The target is a DUF433 domain-containing protein from a Dehalococcoidia bacterium.

Target sequence: MEKIVEDFIEIGPDGTAYLRGTDIAVADIIFVYNNSGGSFAAIARHFPELSEEQVDAAFLYFEENTAQVYRDLSNRY

Starting minibinder: DEAKKKIKKVLKKFKKGELSPFDFLYNIFMIMKDGQLPGLDTFFEKLEDVSDAKKAGDEEAFEEAIDAIKEFAEELIQ

Computed backbone of the complex, before any changes:
Amino acid sequence: MEKIVEDFIEIGPDGTAYLRGTDIAVADIIFVYNNSGGSFAAIARHFPELSEEQVDAAFLYFEENTAQVYRDLSNRY
Amino acid sequence: DEAKKKIKKVLKKFKKGELSPFDFLYNIFMIMKDGQLPGLDTFFEKLEDVSDAKKAGDEEAFEEAIDAIKEFAEELIQ
Repeated sequence: MEKIVEDFIEIGPDGTAYLRGTDIAVADIIFVYNNSGGSFAAIARHFPELSEEQVDAAFLYFEENTAQVYRDLSNRY
Repeated sequence: DEAKKKIKKVLKKFKKGELSPFDFLYNIFMIMKDGQLPGLDTFFEKLEDVSDAKKAGDEEAFEEAIDAIKEFAEELIQ
């Protein structure tokens, strides 16, 4: 669990949590998910380049770092 | 006030078991942020308890942290 999060999540210079190797923030994934009525299909459609493993890591990170992800949401949306 | 009405609806759904804990948290957060309600710093402090419980795999601590946020939200609509 911890290893999976570290393999897929990178903290950028601005303190935002990103999927490693992308400009997609964990907050972006959470935003799409919640504003689609809780749809993983919406995530896949909006971010077709992401694997299921990357999306799973984003949700694990979110559950363990909820306040930070919501701060990232406030800064971006 | 419109933000308080929205929080009341979210609380009602959560108490009926119609929202998961993280759906509840997201709804409260967005209502507070968009409505510019006071107490967002306190809300974030309570979220740290949620995340700590998740990291520890401690279900009792998780339920206590969620309940504390439910009580906090109930005070917002006073």

Every structure and every effect on binding described here comes from computation, not experiment.

Round 1 puts alanine in place of the binder's Phe22 and tyrosine in place of its Phe29, and predicted binding is reduced. Phe22 rests against the target's Phe62, Glu63 and Thr66, whereas alanine only grazes target Tyr70. Tyr29 keeps the old contacts with target Tyr70 and Leu73 and adds a hydrogen bond to the Ser74 backbone. Losing the ring at 22 probably outweighs that gain, though the two mutations cannot be separated. The starting design remains the parent, on which the next mutation is made.

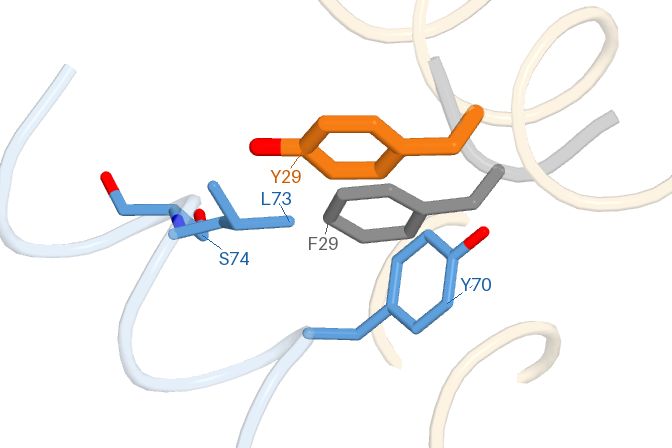
Tyrosine (orange) in place of binder Phe29 (gray), with target Tyr70, Leu73 and Ser74 (blue). In every panel, a dashed line is a polar contact in that particular model; the text counts only contacts that most of the models share.

In round 2, phenylalanine in place of binder Tyr26 is predicted to impair binding. Tyr26 lies against the target's Ile30, Asn34 and Tyr70. Phenylalanine keeps the Asn34 contact and the hydrogen bond from its own backbone to Tyr70, but no longer packs against Ile30 or Tyr70. Removing the hydroxyl may change how the ring sits, and the mutation is dropped.

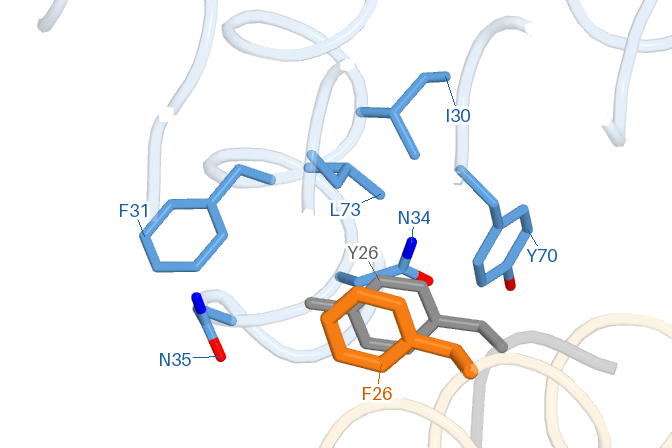
Phenylalanine in place of Tyr26, with target residues including Ile30, Asn34 and Tyr70.

Round 3 tries lysine in place of binder Glu60, and predicted binding is essentially unchanged. Neither side chain, on the binder's fourth helix, makes lasting contact with the target, which likely explains why reversing the charge matters so little. The parent keeps Glu60.

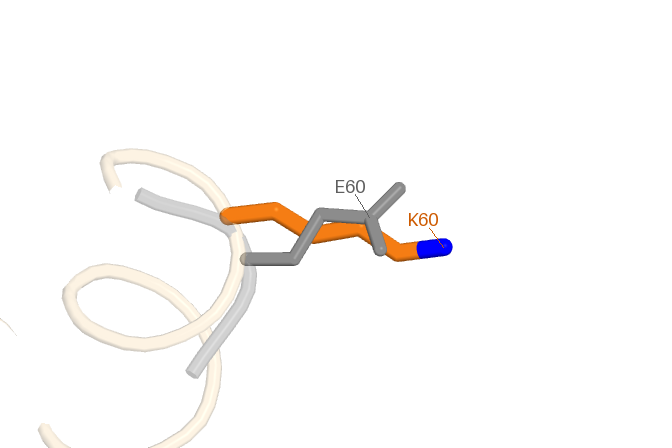
Lysine in place of Glu60, with no target residue near enough to draw.

With tryptophan in place of Phe44 and arginine in place of Lys55, both on the binder's third helix, predicted affinity rises in round 4. The larger ring retains contact with the target's Ala67 and Arg71 and also reaches Tyr70, which binder Phe43 stops touching. Arginine lies against target Glu64 as lysine does, but adds hydrogen bonds to the Glu64 backbone and to Asn65. Broader packing and extra hydrogen bond donors could each contribute. Both mutations pass into the new parent.

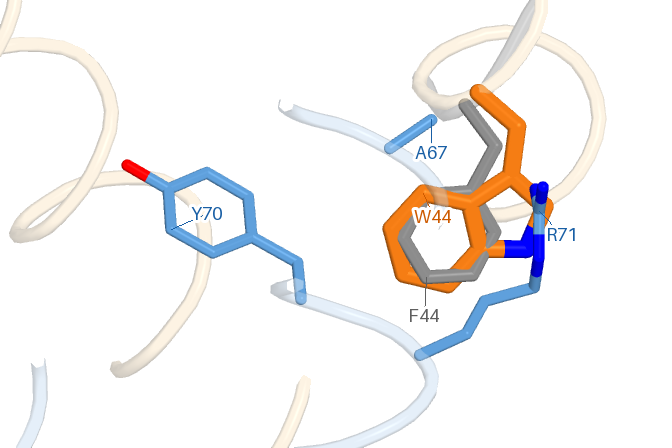
Tryptophan in place of Phe44, with target Ala67, Tyr70 and Arg71.

Round 5 combines arginine in place of binder Phe22 with tyrosine in place of Phe29, giving a far poorer predicted binder. No reliable bound arrangement emerges, so there are no new contacts to read. A flexible, charged side chain may be a poor substitute for the ring against target Phe62, but Tyr29 could share the blame. The pair is discarded.

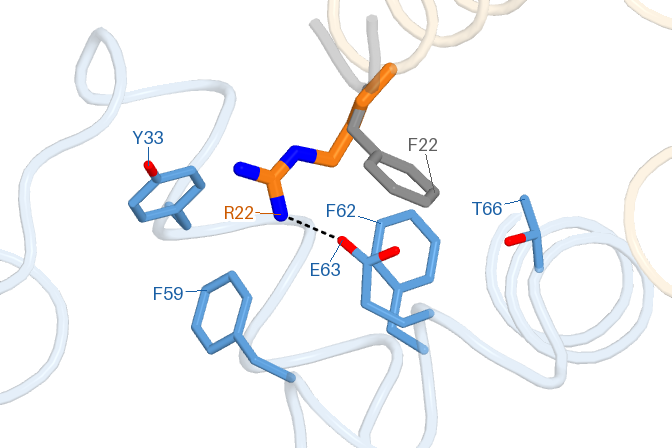
Arginine in place of Phe22, with target residues including Phe62, Glu63 and Thr66.

Round 6 tests phenylalanine in place of Tyr26 on the current parent, and predicted affinity falls sharply. Either ring touches the target's Asn34 and Tyr70, and the backbone hydrogen bond survives. The one loss is a hydrogen bond from binder Ser51 to the backbone of target Asn65, so the contacts hardly explain an effect this large. Tyr26 stays.

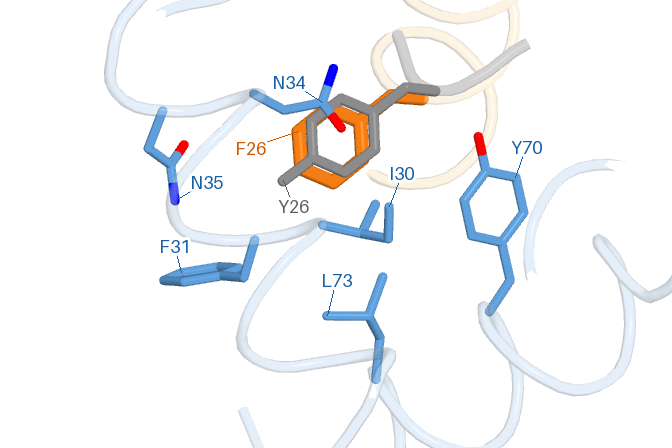
Phenylalanine in place of Tyr26, with target residues including Asn34, Tyr70 and Leu73.

Asparagine in place of binder Leu47, in round 7, is predicted to be highly damaging. Leucine nestles against the target's Thr66, Ala67 and Tyr70. Asparagine still touches the last two and forms hydrogen bonds with Thr66, but binder Trp44 loses Tyr70, and Ser51 loses two bonds to the target backbone. The new hydrogen bonds apparently do not repay the cost of putting a polar amide in a largely nonpolar spot. Leucine is retained.

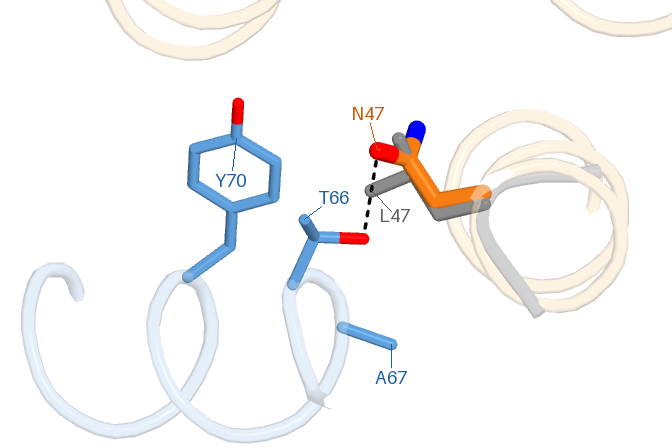
Asparagine in place of Leu47, with target Thr66, Ala67 and Tyr70.

Round 8 introduces isoleucine in place of binder Trp44 and alanine in place of Lys54, and predicted binding is reduced. Isoleucine reaches the target's Tyr70 and Arg71 but not Ala67. Alanine gives up lysine's salt bridge with target Glu63 and only brushes Glu63 and Glu64. Either the smaller packing surface or the missing charge could be responsible, and neither mutation is kept.

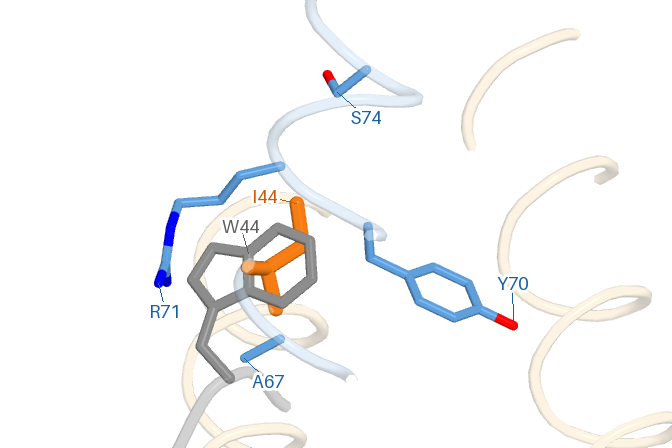
Isoleucine in place of Trp44, with target Ala67, Tyr70, Arg71 and Ser74.

In round 9, the binder with phenylalanine in place of both Tyr26 and Trp44 is a much poorer predicted binder. Position 26 keeps its contacts, but position 44 loses target Ala67, and binder Ser51 loses hydrogen bonds to target Glu63, Asn65 and Thr66. Since Phe26 alone causes a large predicted drop on this parent, the result says little about Phe44. The parent stands.

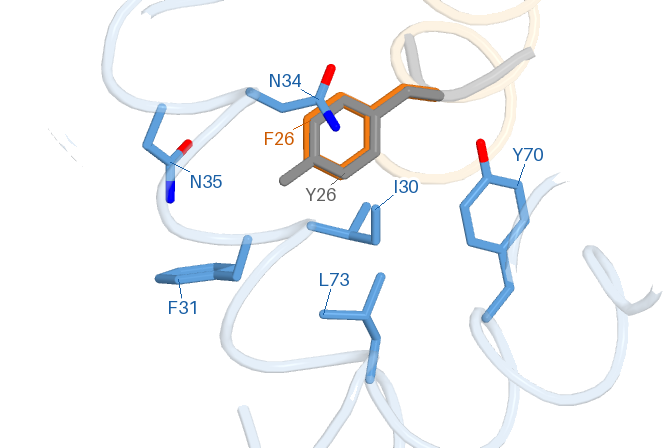
Phenylalanine in place of Tyr26, with target residues including Ile30, Asn34 and Tyr70.

Round 10 pairs tyrosine in place of binder Lys33 with proline in place of Leu47, and predicted affinity falls steeply. In the parent, Lys33 touches target Ser74 and Leu47 covers Thr66, Ala67 and Tyr70, but the variant cannot be placed on the target with confidence. Proline lacks a backbone NH and may distort the third helix, although the part played by Tyr33 is unknown. Both are set aside.

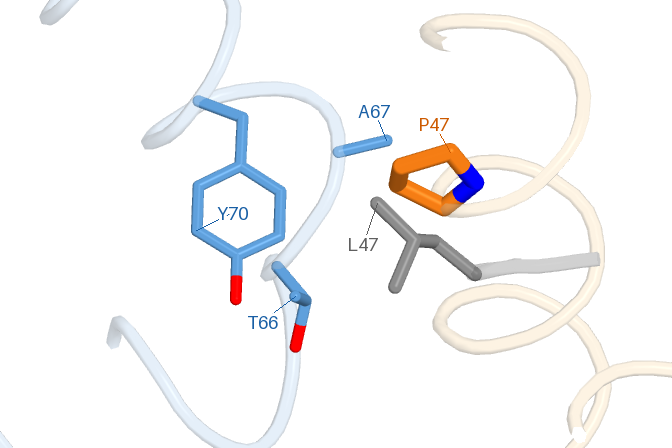
Proline in place of Leu47, with target Thr66, Ala67 and Tyr70.

In round 11, tyrosine in place of binder Phe22 is predicted to improve binding. The ring rests on the target's Phe62 and Glu63 before and after, and no new hydrogen bond appears, so the contacts leave the gain unexplained. Possibly a hydroxyl suits the polar surroundings of Glu63 while the ring preserves the packing. This design becomes the parent.

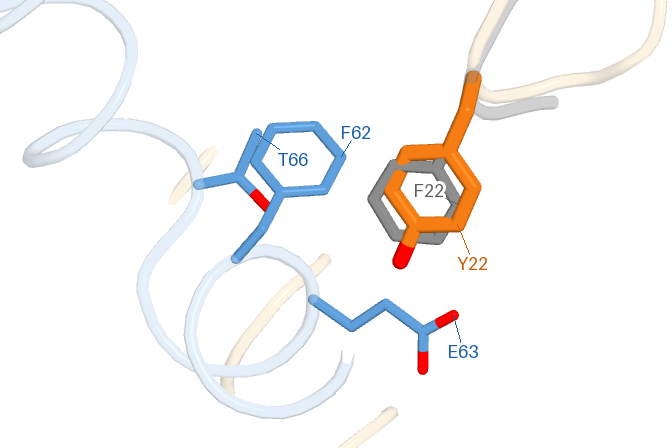
Tyrosine in place of Phe22, with target Phe62, Glu63 and Thr66.

Phenylalanine in place of binder Tyr26 and isoleucine in place of Trp44 are together predicted to be damaging in round 12. The ring at 26 trades its packing against target Tyr70 for Phe31, while isoleucine touches the same three target residues as tryptophan. Binder Ser51 loses its bonds to the backbone of target Glu63 and Glu64. The result fits the earlier ones for Phe26 without isolating isoleucine's effect, and the parent is retained.

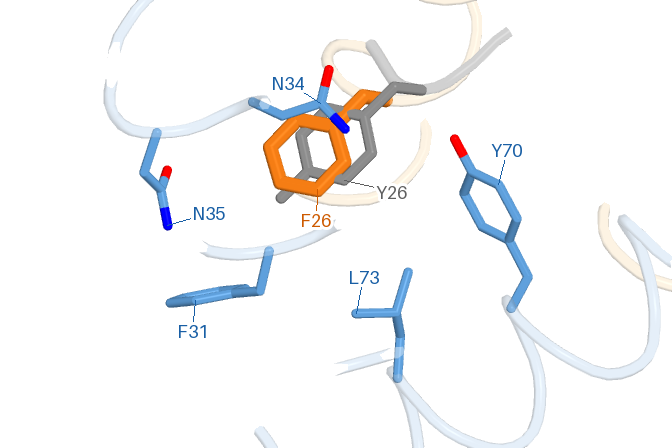
Phenylalanine in place of Tyr26, with target residues including Phe31, Asn34 and Tyr70.

Round 13 brings phenylalanine in place of binder Tyr26 and alanine in place of Ser51, and predicted binding is greatly reduced. Serine hydrogen bonds to the backbone of target Glu63, Glu64 and Thr66, and to the Thr66 side chain. Alanine, with no hydroxyl, merely skims this stretch. The ring at 26 also shifts its packing from target Tyr70 to Leu73. Both changes may be costly, and neither is carried forward.

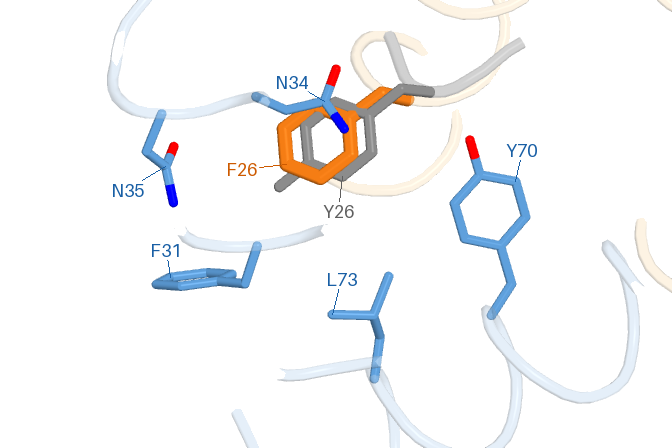
Phenylalanine in place of Tyr26, with target residues including Asn34, Tyr70 and Leu73.

Arginine in place of binder Lys33 is predicted to be tolerated in round 14, with no clear gain or loss. Both side chains are long and positively charged, and both lie against target Ser74, so the exchange probably alters little. The parent keeps lysine.

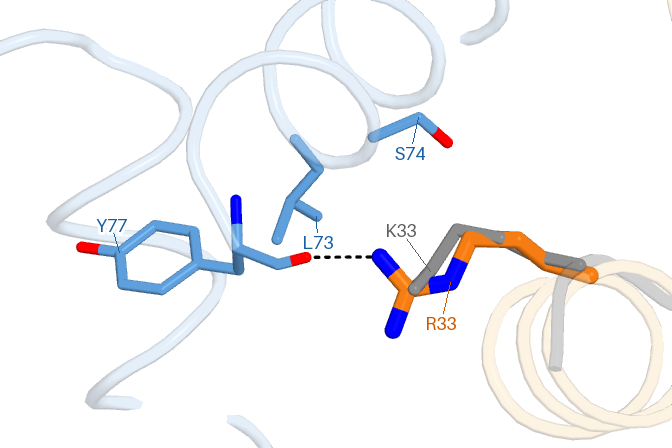
Arginine in place of Lys33, with target Leu73, Ser74 and Tyr77.

Round 15 places glutamine in place of binder Lys13 and alanine in place of Ser51, and predicted affinity falls a long way. Position 13 has no persistent contact with the target in either form. Alanine still touches target Glu64 but makes none of serine's hydrogen bonds. That makes Ala51 the likelier cause, though it is not tested alone. The parent stays as it is.

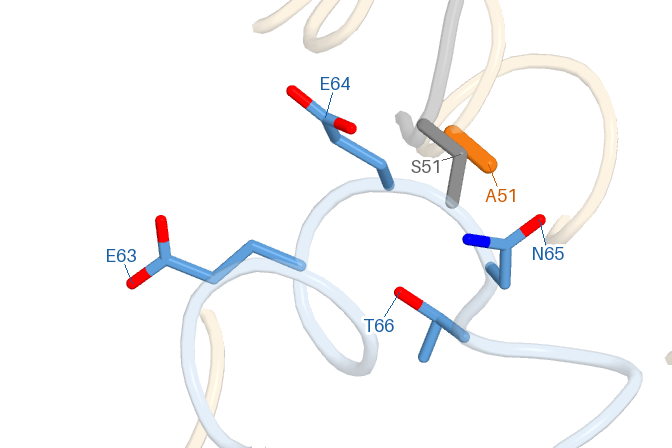
Alanine in place of Ser51, with target Glu63, Glu64, Asn65 and Thr66.

In round 16, asparagine in place of binder Tyr22 and phenylalanine in place of Tyr26 are predicted to impair binding severely. Asparagine leaves the target's Phe62 and Glu63 and hydrogen bonds to Asn34 instead. The ring at 26 exchanges its packing on target Tyr70 for Phe31 and Asn35. A new hydrogen bond seems insufficient to offset the lost aromatic packing, and the pair is rejected.

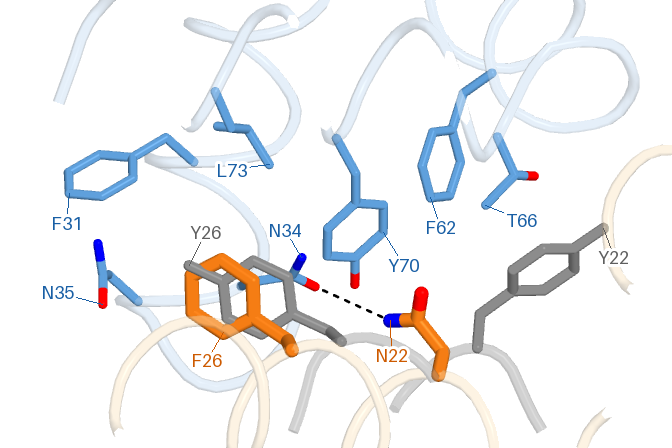
Asparagine in place of Tyr22 and phenylalanine in place of Tyr26, with target residues including Phe31, Asn34, Phe62 and Tyr70.

The best design is the parent from round 11. It carries Tyr22, Trp44 and Arg55, has a confidently modelled interface, and is a better predicted binder than the starting design.

Final sequence: DEAKKKIKKVLKKFKKGELSPYDFLYNIFMIMKDGQLPGLDTFWEKLEDVSDAKRAGDEEAFEEAIDAIKEFAEELIQ

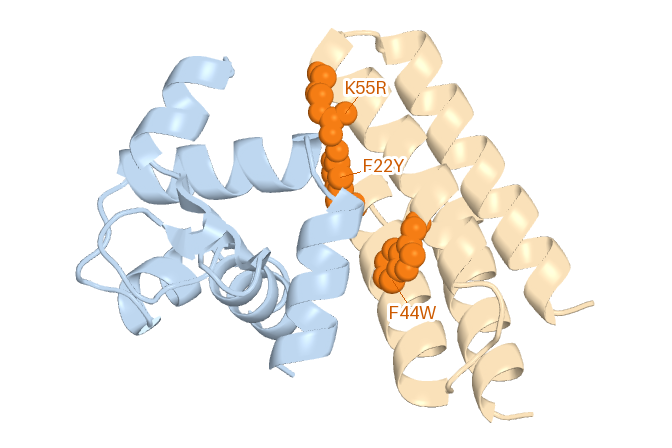
The final complex, with the target pale blue, the binder pale orange and the side chains that differ from the start as orange spheres.

For this target, the predictions favor aromatic and nonpolar side chains gathered around its Tyr70, supplied by the binder's Leu25, Tyr26, Phe29, Trp44 and Leu47. They prefer tyrosine to phenylalanine at binder position 26, and also at 22, where the ring meets target Phe62 and Glu63. Along the target's Glu63 to Thr66, they favor a small hydrogen-bonding serine at binder position 51, with positively charged Lys54 and Arg55 beside the glutamates. The support for these three and for Trp44 comes from paired mutations. Binder position 33 accepts lysine or arginine, and position 60 glutamate or lysine.

The predictions argue against removing the hydroxyl at binder position 26 or putting asparagine at 47. From paired mutations, they also discourage proline at 47, alanine at 51 and nonaromatic residues at 22. An added hydrogen bond is not expected to help when it comes at the expense of the packing that holds this interface together.